Recognizing a strand edge on Peptidase M4

The edge of a β-sheet offers backbone hydrogen bonds, but a partner must also accommodate the side chains around it. At this site on Peptidase M4 from Saccharospirillum salsuginis, a strand mixing acidic and aliphatic residues lies beside an arginine-bearing loop and helices with both greasy and charged groups.

The target sequence is: MLGLPDVALASERHLRSEDVREMVAQGTILSLETLLERHADLLNGRLLDVEVEAEEEHGVKRFLYEVEVLGADGIVREFEFDAATGQMIEMDIED

The starting design is an 84-residue minibinder: MSKERFEGYIFLIRLPSGKIAEFLEDDLDELVEEVAEYVRENGLDLEALYEKGGISAFKGGKPVTEELVEEIVERALELLEEEQ

Here is the predicted structure of the unmutated complex.
């Protein structure tokens, strides 16, 4: 008996809540709270998008926070942060 | 290059101290349970926090509807009453 359907379903590749929580607890990534506090001057406004992602490139895996904010100036900005260090990688203005 | 995303719920509560409590859960029932437990353990007034606009929630990265935020809050409050 081959359980290929079960293996296929179990092999879906998305981050689970328990994985994210464990990474925060182990210090592998910063909590979202810490990220928001550290960058309060950039992330003050209405949060329109909050994403946690894992990327793998050249065999190296890194974790990202992507945050989209509607600022008081009416400009929507999208930020990408390294989740382990909290450093901003990229900022784009959405028109 | 491969990319994986968290597709579940992110629920944020701004506490009276100014700090943010965060909850990440794949399942809505589990989210409600974790919020209720946190509220009980810390003696928080969840309804007051909600009324002051201190709650933000996302699913798959996008804001959930206000109706869903209200549902989560109401269900958490119901669990707190049942634990009496």
């Amino acid at each position: 008996m081959l359980g290929l359907p079960d293996v296929a379903l179990a092999s879906e590749r998305h981050l689970r809540s328990e994985d994210v929580r464990e990474m925060v607890a182990q210090g592998t990534i910063l909590s979202l709270e810490t990220l928001l506090e550290r960058h309060a001057d950039l992330l003050n406004g209405r949060l329109l998008d909050v994403e946690v992602e894992a990327e793998e490139e050249h065999g190296v895996k890194r974790f990202l926070y992507e945050v989209e904010v509607l600022g008081a100036d009416g400009i929507v900005r999208e930020f990408e942060f390294d989740a382990a260090t909290g450093q901003m990688i990229e900022m784009d203005i959405e028109d | 290059m491969s990319k994986e995303r968290f597709e579940g719920y992110i629920f944020l509560i701004r506490l009276p101290s100014g700090k943010i409590a965060e909850f990440l859960e794949d399942d809505l029932d589990e989210l409600v349970e974790e919020v209720a437990e946190y509220v009980r353990e810390n003696g928080l007034d969840l309804e007051a926090l909600y009324e002051k606009g201190g709650i933000s929630a996302f699913k798959g990265g996008k804001p959930v509807t206000e109706e869903l935020v209200e549902e989560i809050v109401e269900r958490a409050l119901e669990l707190l009453e049942e634990e009496q």

All structures and binding outcomes here are predictions, with no measurements behind them.

Initially, the binder's first strand and the following F6 pair with the target backbone at E56, A54 and V52. Binder I10, I20 and F58 cover aliphatic target side chains, while binder E22 and D26 hydrogen-bond to backbone at the target's helices. Each mutant is made from the baseline, the best design so far.

Our calculations indicate that I20→M with F58→M disfavors complex formation. In the binder's third strand, position 20 loses target L36. In the fourth, methionine keeps target V50 but gives up L47 and L48, and the adjoining binder loop loses its hold. Flexible chains may cover these leucines less well than the originals do.

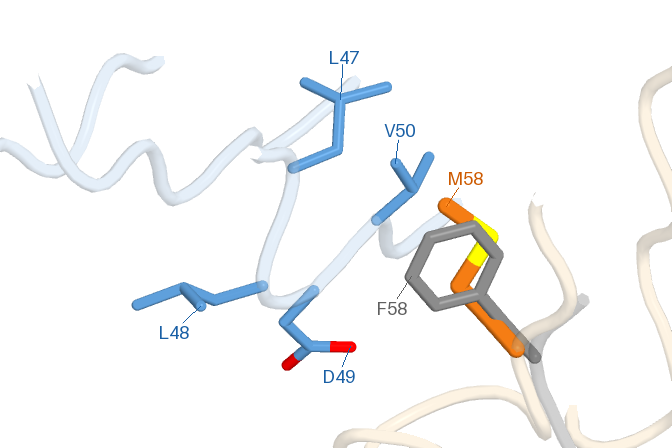
F58→M beside target L47, L48, D49 and V50, with the old side chain gray, the new one orange and the target blue. These views use one predicted model apiece and draw its polar contacts as dashes; the text counts only contacts that most of the models share.

As I read the prediction, E4→Y, E7→F and E25→G together are a non-event for binding. In the first strand, Y4 keeps the backbone bond to target A54 and hydrogen-bonds to target E56, while loop residue F7 meets target E12 and H14. Lost salt bridges, including that from binder E25 to target R21, may offset these additions.

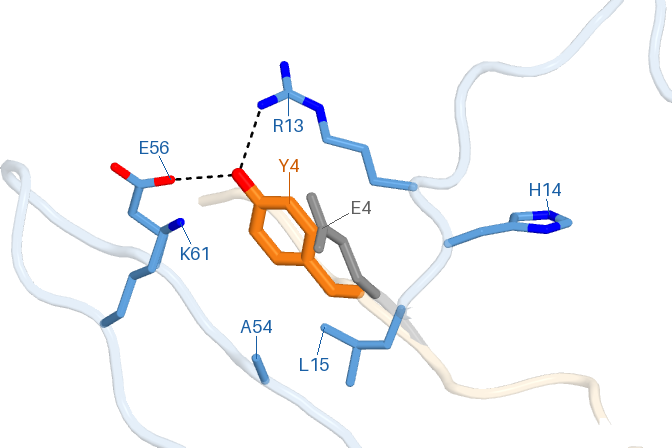
E4→Y among target R13, L15, A54 and E56.

E7→D with D26→N makes predicted binding weaker. Both sit in binder loops: D7 gains a hydrogen bond to target H14, and N26 retains those to target S17. The contacts do not explain the loss, though removing a negative charge beside target R16 could contribute.

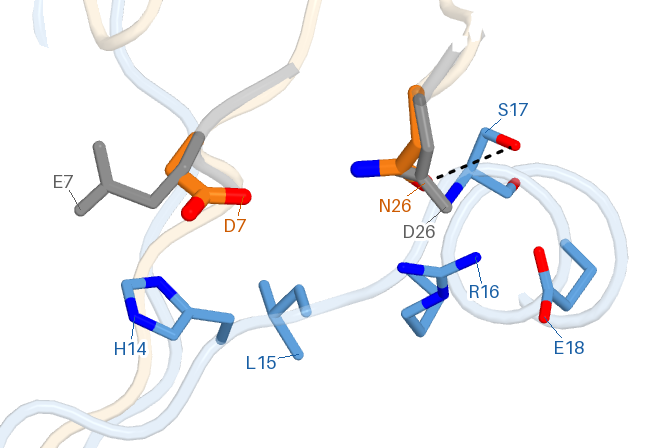
D26→N and E7→D near target H14, R16 and S17.

Our calculations indicate that I10→L, K19→Y and D26→R strongly disfavor association, leaving no reliable structure of the complex. In the baseline, second-strand I10 lies against target L32 and V50, and third-strand K19 is peripheral. Arginine at 26 might be repelled by target R16, but its share cannot be separated.

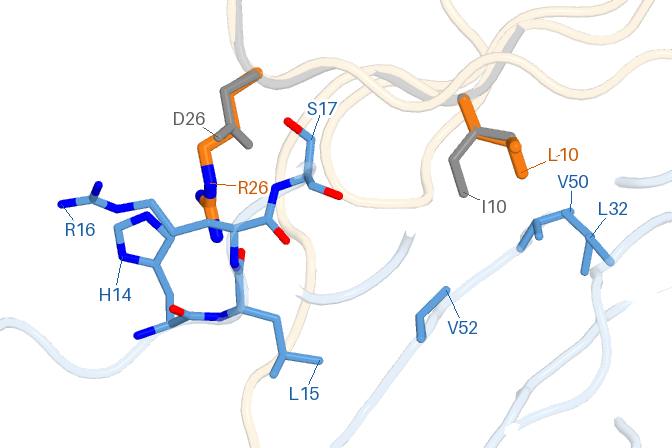
D26→R and I10→L superimposed on the baseline complex, near target R16, S17, L32 and V50.

As I see it, E7→Y, I10→K and E22→R are a large predicted loss, and again the binder cannot be placed with confidence. Lysine would bring charge against target L32 and V50, while arginine cannot accept backbone hydrogen bonds as third-strand E22 does. Either could be costly.

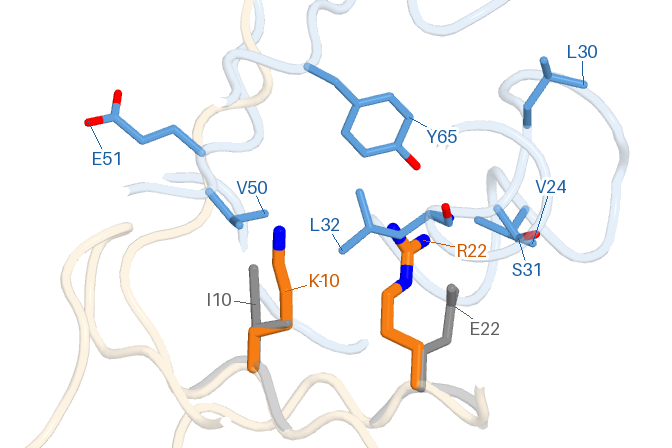
E22→R and I10→K superimposed on the baseline complex, near target S31, L32 and V50.

E4→K with I20→A leaves predicted binding about the same. K4 preserves the pairing with target A54, which requires no particular charge. A20 gives up target L36 but meets target E33 and bonds through its backbone to target E37, perhaps in compensation. Neither mutation is retained.

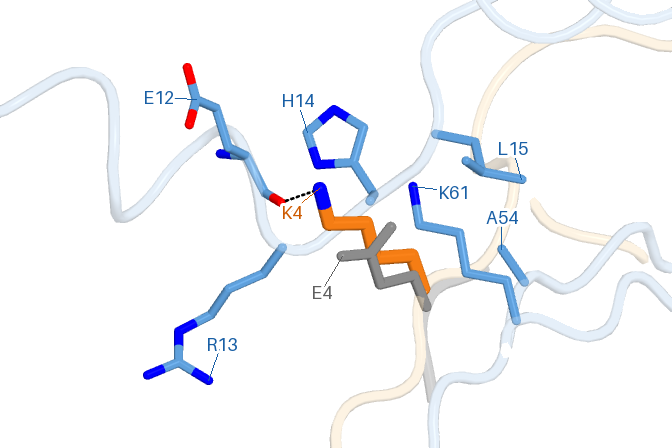
E4→K beside target E12, R13, H14, L15 and A54.

Our calculations indicate that E22→K, G61→I and K62→A are neutral toward complex formation. K22 exchanges hydrogen bonds to the target backbone for a salt bridge with target E33. In the loop after the fourth strand, I61 trades the backbone bond with target V50 for contact with target E51, and position 62 stays marginal. The exchanges may balance.

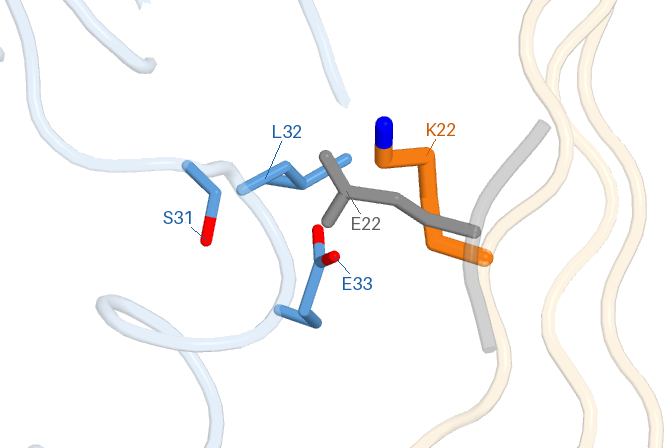
E22→K beside target S31, L32 and E33.

To my eye, the modelled effect of E7→W with D26→S is a loss for binding. Tryptophan rests on target H14, but serine only grazes target S17, where aspartate made hydrogen bonds while lying against target R16. The shorter, neutral side chain seems a poor substitute.

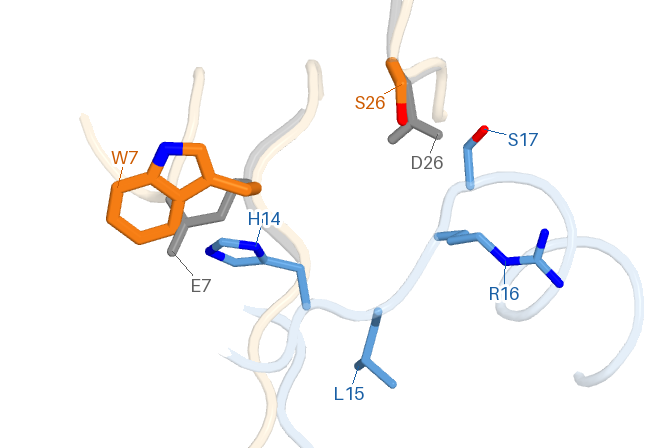
D26→S and E7→W along target H14 to S17.

G61→S with P63→E makes computed binding weaker. Neither loop position keeps a steady contact, so the backbone bond to target V50 and the packing against target L48 disappear. Glycine and proline have unusual backbone preferences, and replacing both may reshape the loop.

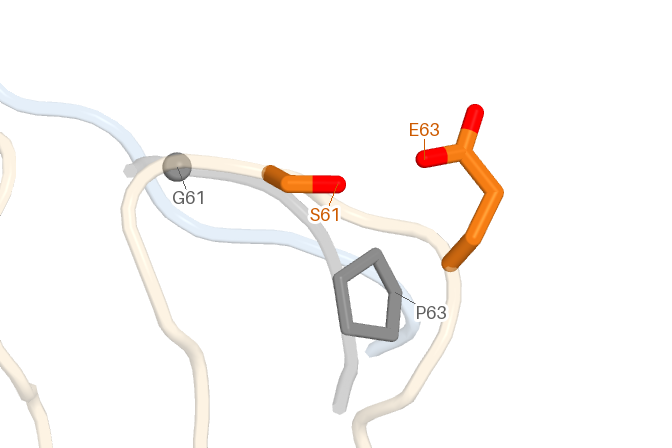
G61→S and P63→E, with the old binder superimposed on the new arrangement and no target residue near enough to draw.

Our calculations indicate that R5→Q with F58→S disfavors the complex. First-strand Q5 retains arginine's contacts with target L15 and E53. S58 hydrogen-bonds to target D49 and V50, but the ring's nonpolar contacts vanish, as do those made by the nearby loop. Polar bonds apparently repay little of that lost cover.

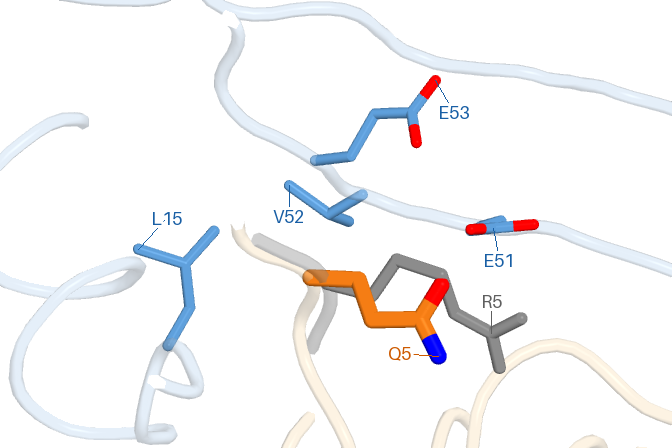
R5→Q beside target L15, E51, V52 and E53.

I read S2→R with R5→W as a predicted loss. The backbone bonds to target E56 and L15 persist, as does contact with target E53, so the contacts offer no explanation. Position 5 may benefit from a positive charge beside the acidic target strand.

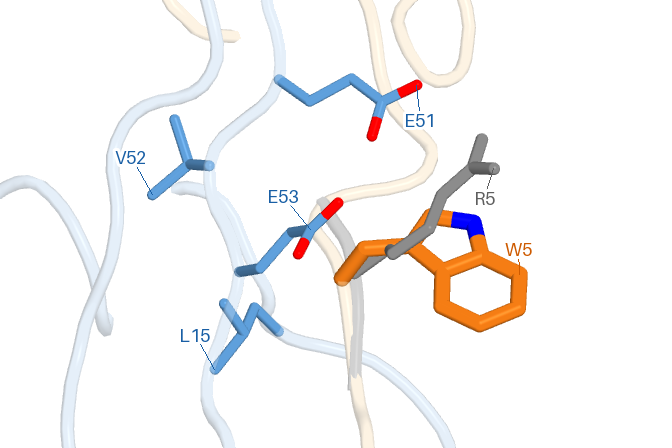
R5→W beside target L15, E51, V52 and E53.

K19→Y with D26→S makes predicted binding much weaker, and no dependable arrangement emerges. Baseline K19 only brushes target E33 and E37, whereas D26 bonds to target S17. Every mutant lacking this aspartate has fared worse, which implicates it, although it has never been changed alone.

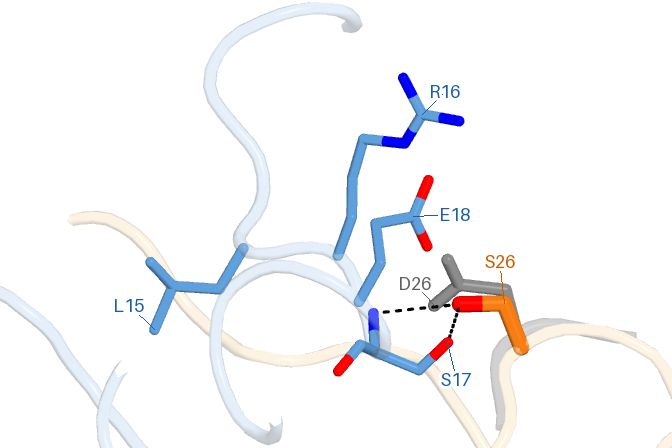
D26→S with target L15, R16, S17 and E18.

Our calculations indicate that K19→Y with E25→P disfavors complex formation. Y19 now lies against target E33 and hydrogen-bonds to it, while P25 forfeits the salt bridge to target R21. That bridge was lost without net harm in the glycine mutant, so strain from proline in the third strand, or the tyrosine itself, may be responsible.

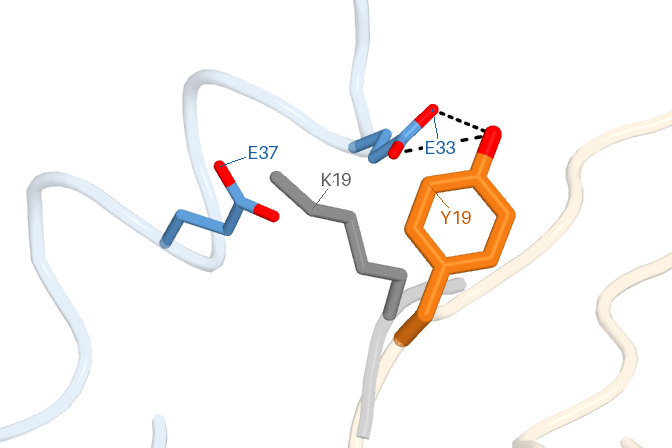
K19→Y beside target E33 and E37.

The way I see it, S2→E, F6→Y and E25→Q are a predicted gain for binding, and all enter the baseline. Y6 keeps the ring's place against target L15, R16, S17 and V20 and adds packing with V52. Binder E2 exchanges its backbone bond to target E56 for a salt bridge with target R13, while Q25 loses the bridge to target R21. Fuller packing and the new charge pair may both contribute.

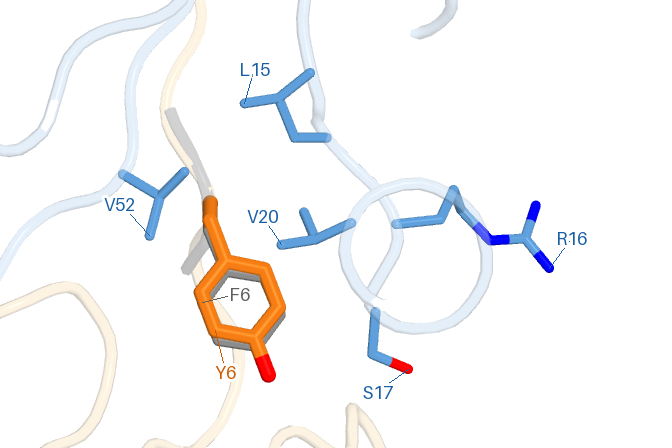
F6→Y among target L15, R16, S17, V20 and V52.

R5→E, Y6→F and G61→S make modelled binding weaker than in this new baseline. R5 had a salt bridge with target E51, whereas glutamate faces like charges at target E51 and E53. F6 keeps tyrosine's contacts, but S61 loses the bond to target V50. Repulsion and a loosened loop are the likelier causes.

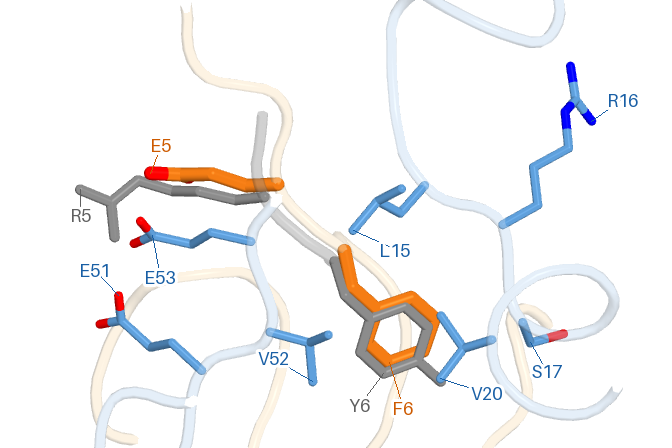
Y6→F and R5→E near target L15, V20, E51, V52 and E53.

Our calculations indicate that E22→Q with F58→M strongly disfavors association. Q22 still bonds to the backbone of target L32 but no longer to E33, and M58 loses target L47. A salt bridge from binder K19 to target E37 also goes. These modest changes only partly explain so large a decline.

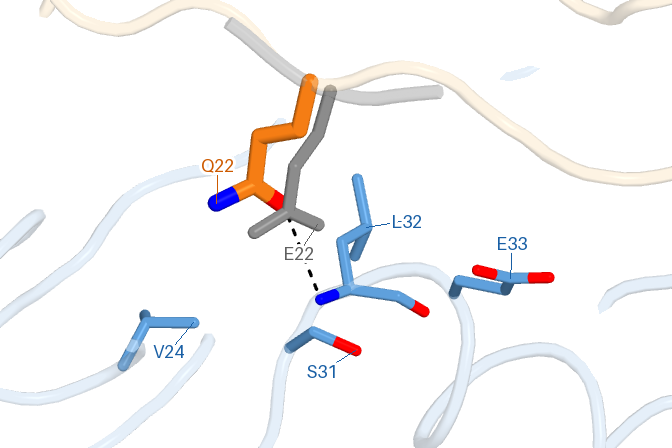
E22→Q beside target V24, S31, L32 and E33.

On my reading, Y6→S with I10→L is a computed loss. L10 still meets target L32 and V50. S6 keeps the backbone bond to target V52 but abandons all of the ring's packing, suggesting that strand pairing alone is insufficient here.

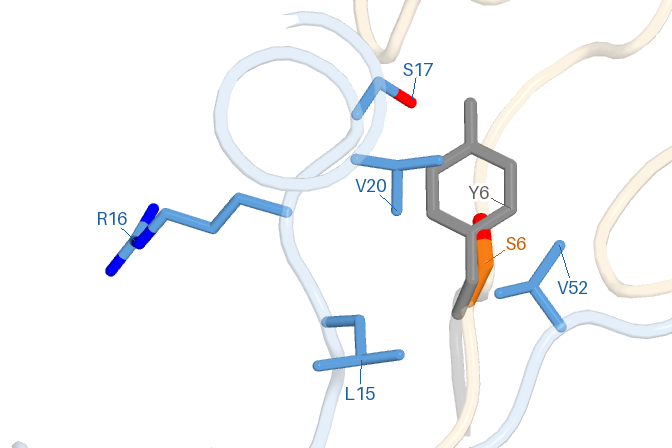
Y6→S among target L15, R16, S17, V20 and V52.

E22→A with P63→N makes predicted binding much stronger, and both join the baseline. A22 sheds the carboxylate's hydrogen bonds, sits against target L32 and E33, and bonds to E33 through its own backbone. Nearby, binder L12 reaches target L36 and binder I20 bonds to target E37. Where proline merely rested on target L48, N63 adds backbone pairing with it and hydrogen bonds to target R46 and the L47 backbone. A closer fit to the helix and longer strand pairing could each explain the gain.

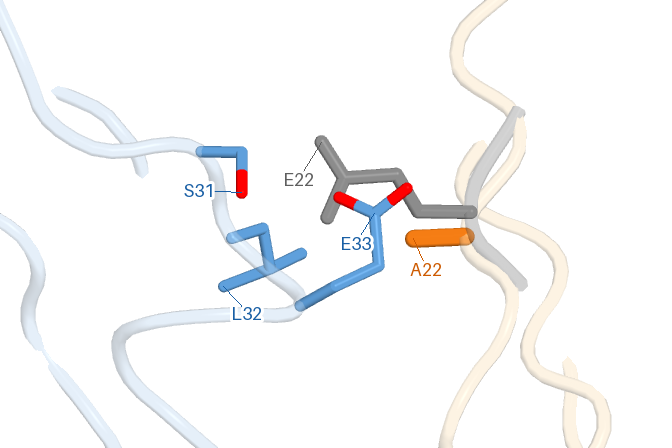
E22→A beside target S31, L32 and E33.

Our calculations indicate that K19→L, I20→Y and G61→P strongly disfavor complex formation. L19 meets target E37, and Y20 reaches target L47 but loses its backbone bond to E37. P61, which has no amide hydrogen to donate, loses the bond to target V50. Binder Y6, I10 and N63 also shed contacts, suggesting a wider disturbance.

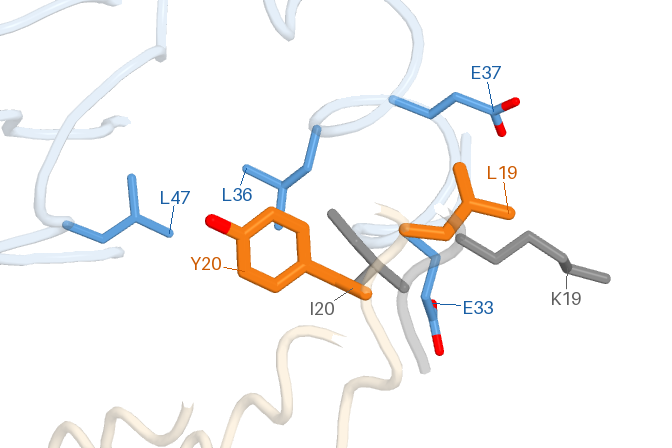
I20→Y and K19→L near target E33, L36, E37 and L47.

The best design, predicted to bind far better than the start, carries S2→E, F6→Y, E22→A, E25→Q and P63→N: MEKERYEGYIFLIRLPSGKIAAFLQDDLDELVEEVAEYVRENGLDLEALYEKGGISAFKGGKNVTEELVEEIVERALELLEEEQ

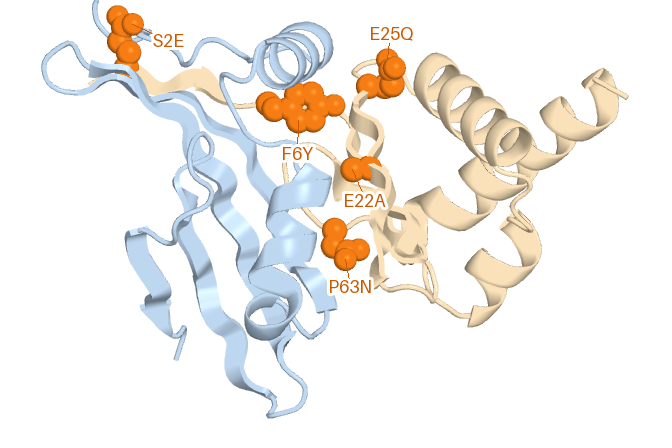
The final complex, with the target pale blue, the binder pale orange and the changed side chains as orange spheres.

The predictions favor a binder that pairs with the target's strand from both ends, through positions 2, 4 and 6 and through G61 and N63. They favor aromatic rings at 6, against target L15 and V20, and at 58, against target L47 and V50, with isoleucine at 10 covering target L32. Charge appears most useful as arginine at 5, beside target E51 and E53, and aspartate at 26, beside target R16 and S17. Alanine at 22 and asparagine at 63 are favored as a pair, while position 4 tolerates quite different side chains.

The predictions discourage removing either ring, replacing D26, or placing an acid at 5, a charge at 10, tyrosine at 19 or proline at 25 or 61. Because every mutant combines changes, each of these preferences remains an inference.